# A nanobody against a PadR-family transcription regulator

The nanobody covers a mostly helical surface of its target, a PadR N-terminal domain-containing protein. Leucine, alanine and valine side chains make much of this surface hydrophobic, with polar and charged residues among them.

Target sequence: MKGTHLGEFEELVLLTIASLVNNAYSVAICDELSKHAERTVKLGVVHAVLNRLEEKGLAKSELGEATATRGGKRKRFYVPTGAGKASLVRAKEIRDQLWQKIPNLTLKQI

Starting nanobody: QVQLVESGGGSVQAGGSLRLSCVASGDTSGSGLLGWFRQAPGKEREGVAALLRVLGITYYADSVKGRFTVSLDNAKNTVYLQMNSLKPEDTALYYCAAGSILRGLYLGPASYDYWGQGTQVTVSA

Folding the sequences together gives this model.
């Protein structure tokens, strides 16, 4: 079903949000995703995906406190919604089921 | 950097209960995955339980499902492992660990960057 599908990059961004405890703002998300996903990720792409995740109801955000380190600009912090959590769980279940069907595979490093 | 200190280990008879605690300190903002591991003498370290801090999802090894419960007290930065219906096979050195959910294998040690020193659990028949 379209509209309930979590794209691969959307999933990676949403997972990255879930990996950052009370610190998931766009720059931190971009840095963490680039580090762990072994991909070059541009901040503009992260912003576009964050907007799509909010439009789909999979993430929500709120402005944090202003700090001197950003010239008084407030960081926008993201968290997964209940729907976002369910989408991540479903995506992992599908992948796990497909991996289990691969004959004679040994996954020592996963 | 994250430091993890376990406590609550000890000796108990089979069928008994123990509650392990692990206090996390330092900058834990990048450590969204918390786990408990154990290692018996002569065996490989194995994942016991994991908790995803933001999502609140838990995972358990098949050998401990229904007997062990992992939980988190955010105010104290403390993760717990409640161990009920203990068996002699549960005898091991238990480690607390912290890492990233982005590595995907939550009961695998490769997902974890920081480790405690361990606390001994001994279950007698």

Numbering is sequential along each chain, not an antibody scheme. All structures and binding effects here are computed, and only experiments could confirm them.

At the start, the binder's CDR1 loop meets target V21 and N23. CDR2 lies against target A18, V21, P80, K85 and L88, while CDR3 reaches L15, A18, S19, H36, K92 and I110. Replacements are always in the binder, and each mutant is made from and compared with the best design so far.

Mutant 1. With S29T+G32V, predicted binding is greatly reduced. Binder S29 originally forms a backbone hydrogen bond with target V21 and rests against N23, while G32 skims S19 and V21. Both new side chains branch near the backbone and may crowd the loop, but the mutant has no reliable placement to show this.

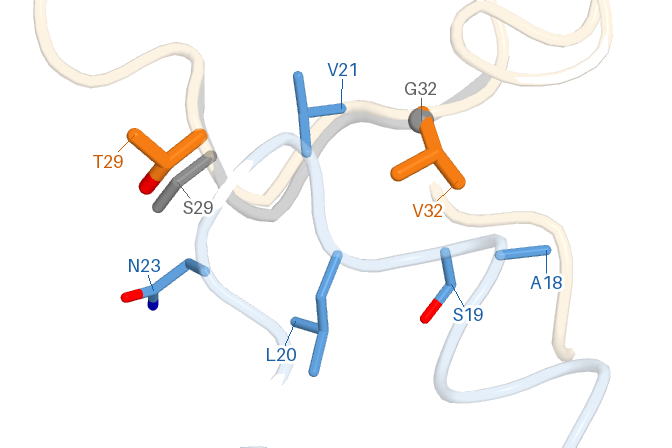
S29T+G32V laid onto the earlier pose near target S19, V21 and N23, with old side chains gray, new ones orange and target residues blue. Dashes in these pictures mark polar contacts in a single prediction; some don't hold up in repeat predictions, and the text doesn't count them.

Mutant 2. L55I+L102M is expected to be a stronger binder. M102 keeps leucine's contacts with target L15, S19 and H36 and adds T16, plausibly because methionine is longer and more flexible. I55 stays against target A18 and K85, with less contact than leucine had, and binder G104 gains a backbone hydrogen bond to target K92. Credit cannot be divided between the replacements, and both are carried forward.

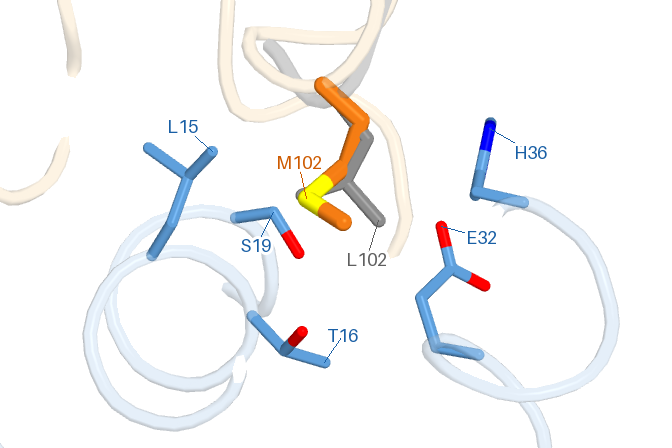
L102M among target L15, T16, S19 and H36.

Mutant 3. V54N+I55L is far less likely to bind, by the model, and finds no dependable position. Binder V54 normally sits against target A18, V21 and P80, its backbone hydrogen-bonded to K85. Since the starting design accommodates L55, the likelier problem is polar asparagine in this hydrophobic spot.

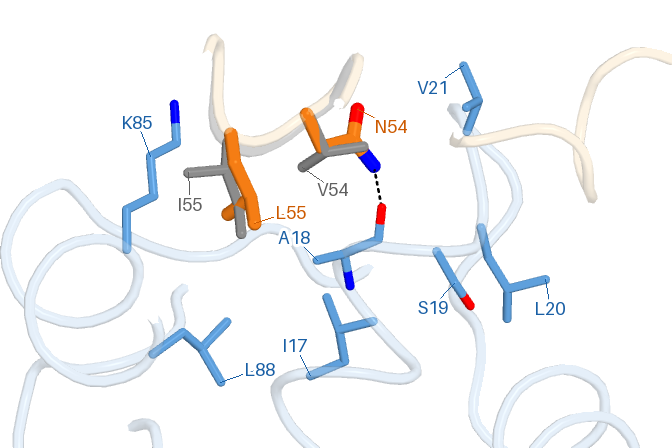
V54N+I55L near target A18, V21, K85 and L88.

Mutant 4. Computed binding goes down with S29W+S31L. Bulky W29 only brushes target V21, losing serine's backbone hydrogen bond and its contact with N23. L31 stays as peripheral as S31, and binder I55 leaves target K85. The added hydrophobic surface apparently finds little to cover.

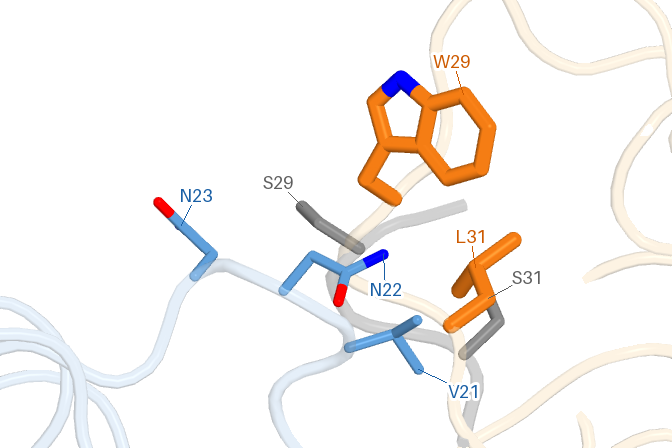
S29W+S31L beside target V21, N22 and N23.

Mutant 5. G30H improves predicted binding. Glycine, which has no side chain, only grazes target S19, whereas the histidine ring lies against target L20. Covering this leucine probably extends the interface. H30 joins I55 and M102 in the best design so far.

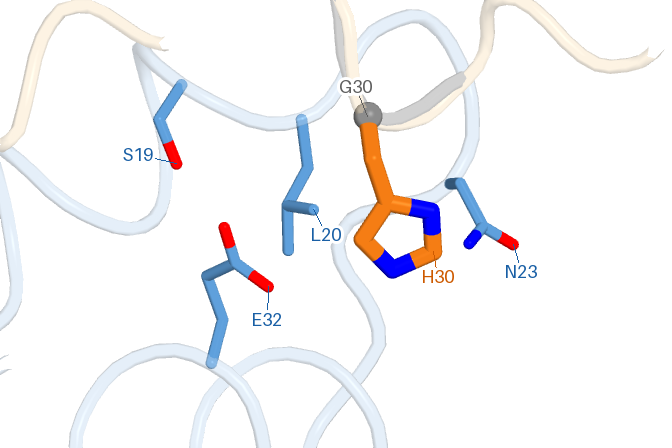
G30H near target S19, L20, N23 and E32.

Mutant 6. H30D is expected to be a weaker binder. The contact with target L20 disappears, and aspartate sits close to target E32, where negative charges would repel. Binder R103 also comes near target K35, another pairing of like charges.

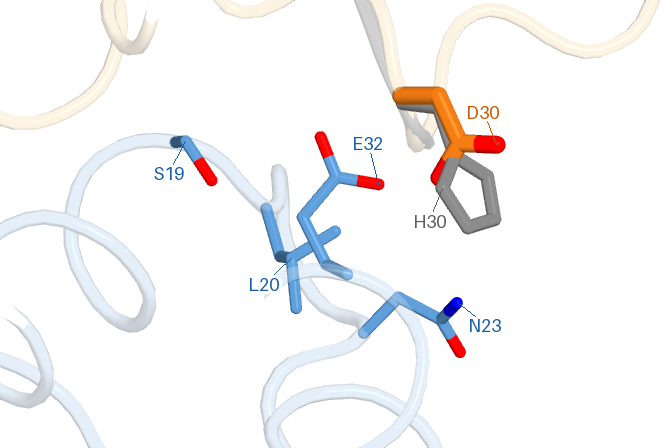
H30D with target L20 and E32.

Mutant 7. For M102L+Y106G, computed binding drops sharply. L102 trades target T16 for E32. Removing the ring at binder position 106 ends its contact with target K92, and although binder L105 moves against that lysine, the G104 hydrogen bond is lost. Binder I101 also leaves target L15, suggesting a wider disturbance of CDR3.

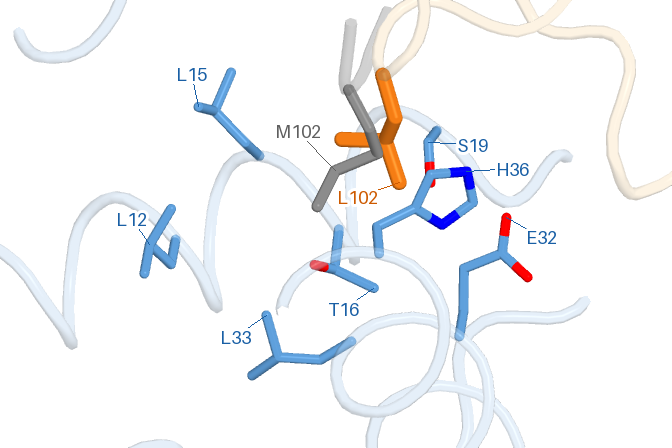
M102L among target L15, T16, E32 and H36.

Mutant 8. Predicted binding is much reduced by Y59Q+M102D, and the model cannot place the nanobody with confidence. Binder Y59 has only marginal contact with target K92, whereas M102 nestles among L15, T16, S19 and H36. A short, charged aspartate there is the more plausible cause, though it is not tested alone.

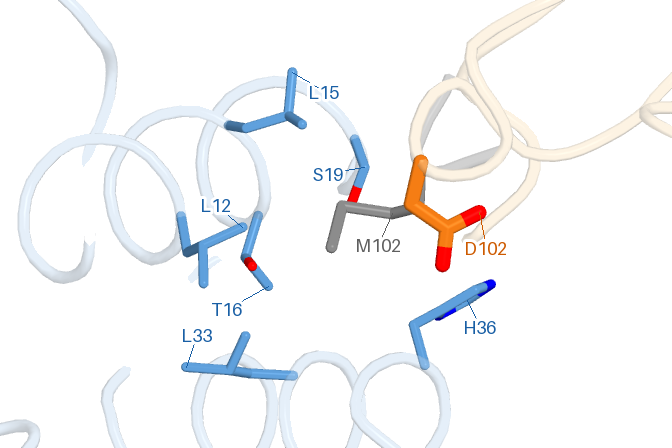
M102D laid onto the earlier pose near target L15, T16, S19 and H36.

Mutant 9. G32Y+G104L makes binding far less likely, by the model. Binder G32 lies just off target S19 and V21, and G104 hydrogen-bonds through its backbone to K92. Glycine allows tight spaces and unusual backbone angles, so either large replacement could distort a loop. No trustworthy arrangement emerges to tell which.

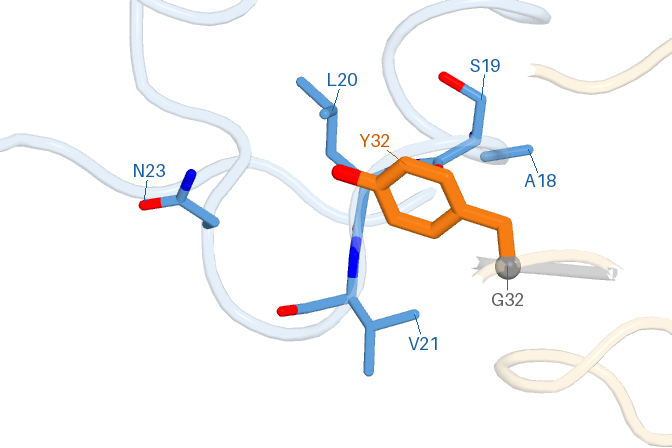
G32Y laid onto the earlier pose near target A18, S19 and V21.

Mutant 10. H30F+Y59W is expected to be a much weaker binder, with no settled position on the target. Phenylalanine might seem suited to target L20, but it lacks histidine's polar atoms, and tryptophan adds bulk where Y59 hardly reaches target K92. The earlier contacts do not explain so large a loss.

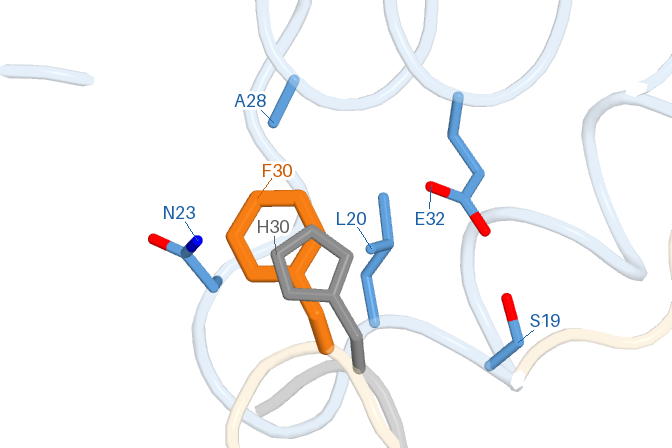
H30F near target L20, N23 and E32.

Mutant 11. Computed binding falls steeply with I57V+M102N. The shorter V57 nearly loses target V89, against which isoleucine rests. N102 touches and hydrogen-bonds to target H36 but gives up L15, T16 and S19. The new bond seems poor compensation for the surface left uncovered at both positions.

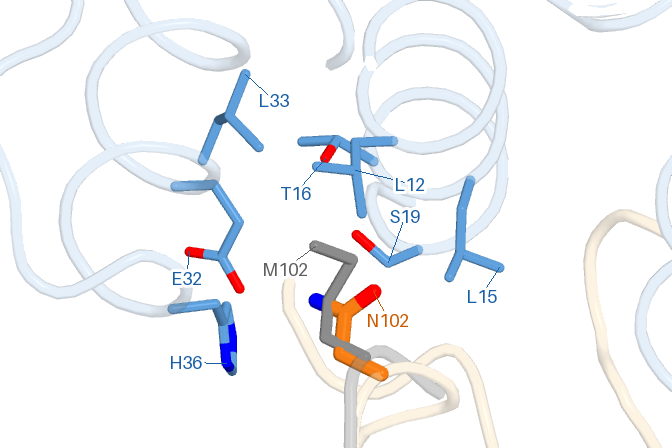
M102N with target L15, T16, S19 and H36.

Mutant 12. I101T alone greatly reduces predicted binding. Isoleucine contacts target L15, A18 and S19, while the smaller, more polar threonine keeps only S19. This points to hydrophobic contact with L15 and A18 as an important part of the interface.

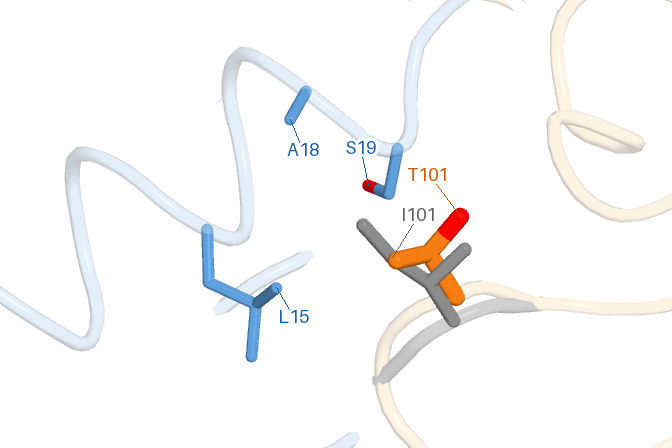
I101T facing target L15, A18 and S19.

Mutant 13. By the model, S29Y+M102L is much less likely to bind. Y29 only skims target V21 and N22, without serine's backbone hydrogen bond or N23 contact. L102 retains target L15, T16 and H36 but exchanges S19 for E32. Binder Y59 gains contact with target K92, evidently too little to offset these changes.

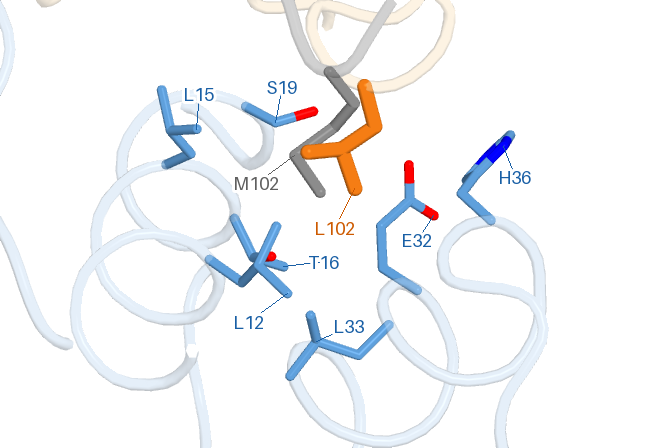
M102L beside target L15, S19, E32 and H36.

Mutant 14. With M102S, computed binding goes far down. Serine reaches only target H36, abandoning L15, T16 and S19, and a new contact between binder L105 and target Q109 does not rescue it. This single replacement supports the need for a long, nonpolar side chain at 102.

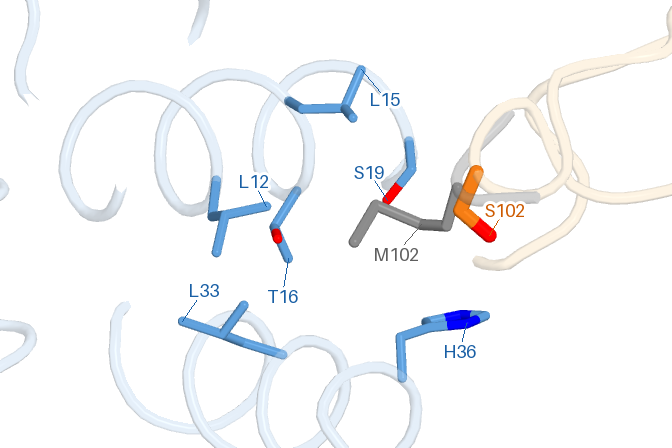
M102S near target L15, T16, S19 and H36.

Mutant 15. I55F+I101F is expected to be a far weaker binder, and its placement is uncertain. In the best design so far, I55 fits against target A18, K85 and L88, and I101 against L15, A18 and S19. Phenylalanine is hydrophobic too, but its rigid ring may be too large at one or both sites.

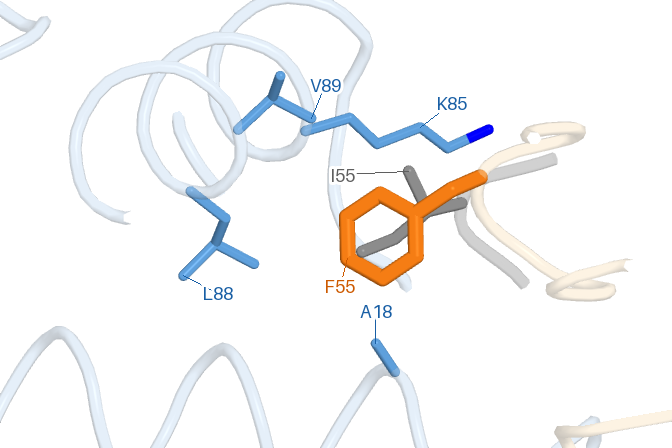
I55F near target A18, K85, L88 and V89.

Mutant 16. Predicted binding is sharply reduced by V54L. Leucine keeps target A18, V21 and the backbone hydrogen bond to K85, but loses P80. Valine's compact shape may fit better, although this small change in contacts hardly accounts for the size of the effect.

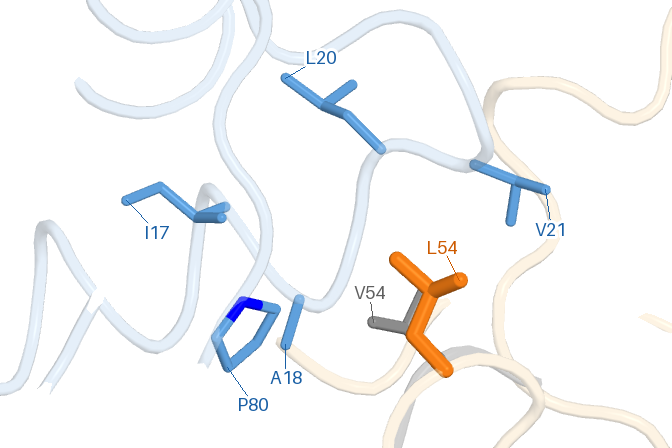
V54L beside target A18, V21 and P80.

Mutant 17. S29V sends computed binding down a long way. Valine only brushes target V21, and binder H30 takes over the hydrogen bonding to V21 and the contact with N23, leaving L20. In CDR2, binder V54 loses target V21 and I55 loses K85. A larger residue at 29 seems to shift CDR1 and unsettle its neighbor.

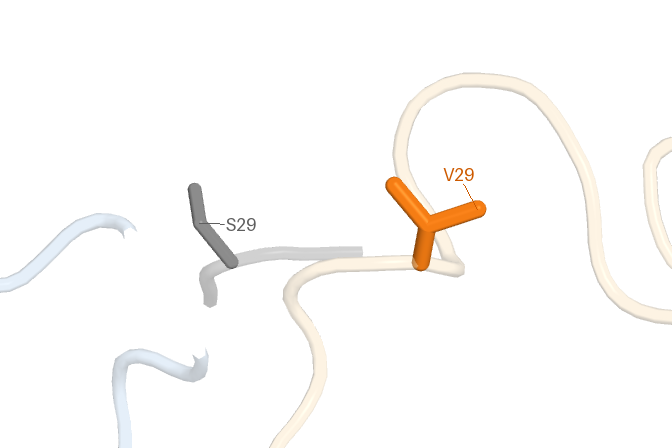
S29V with the old binder laid onto the new pose and no target residue close enough to draw.

Mutant 18. S100D+I101V is far less likely to bind, by the model. Binder S100 has only glancing contacts, while D100 hydrogen-bonds to target H36 but brings negative charge near E32. V101 keeps only target S19, losing L15 and A18 as threonine does. In CDR2, the backbone hydrogen bond to target K85 moves from V54 to I55. Repulsion and lost hydrophobic contact could both contribute.

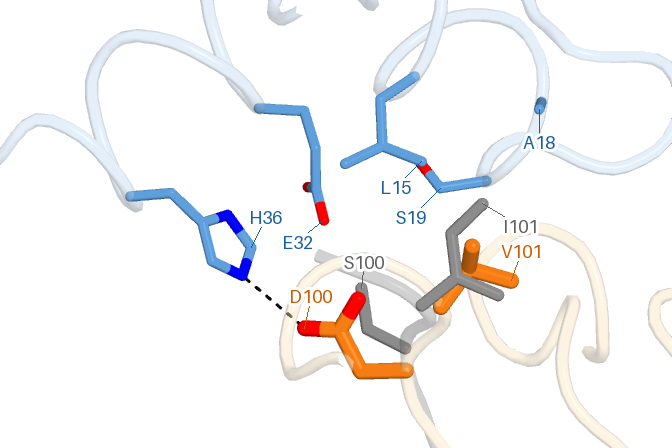
S100D+I101V near target L15, A18, S19, E32 and H36.

The best design overall is mutant 5, carrying G30H+L55I+L102M. Its predicted binding is greatly improved over the start, and its interface is modelled with confidence.

Final nanobody: QVQLVESGGGSVQAGGSLRLSCVASGDTSHSGLLGWFRQAPGKEREGVAALLRVIGITYYADSVKGRFTVSLDNAKNTVYLQMNSLKPEDTALYYCAAGSIMRGLYLGPASYDYWGQGTQVTVSA

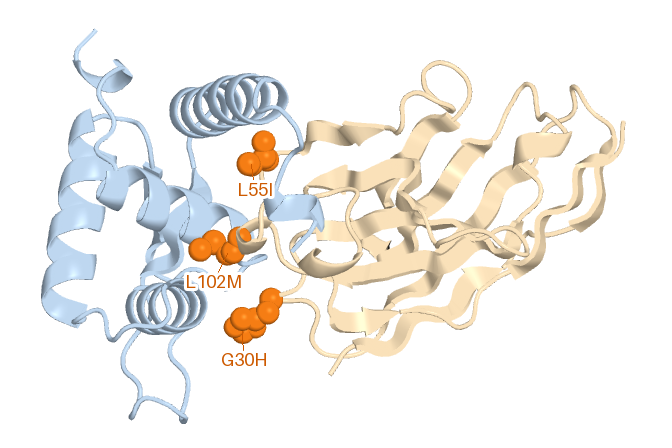
The final complex, with the target pale blue, the binder pale orange and side chains that differ from the start as orange spheres.

The predictions favor closely fitted hydrophobic side chains at the center of this interface. Binder I101 covers target L15 and A18, flexible M102 spans L15, T16, S19 and H36, and compact V54 sits against A18, V21 and P80. Binder I55 and I57 extend the contact to target K85, L88 and V89, though neither is tested alone. At the edges, the model prefers a small serine at 29, with its backbone bonded to target V21, and histidine at 30 against L20. Binder G104 and Y106 hold target K92, but the evidence for keeping them, like that for G32, comes only from paired replacements.

The predictions argue against shorter or polar side chains at 101 and 102, larger ones at 29 and 54, and negative charge near target E32. Added hydrophobic bulk is no safe bet either, since this surface appears to reward shape as much as chemistry.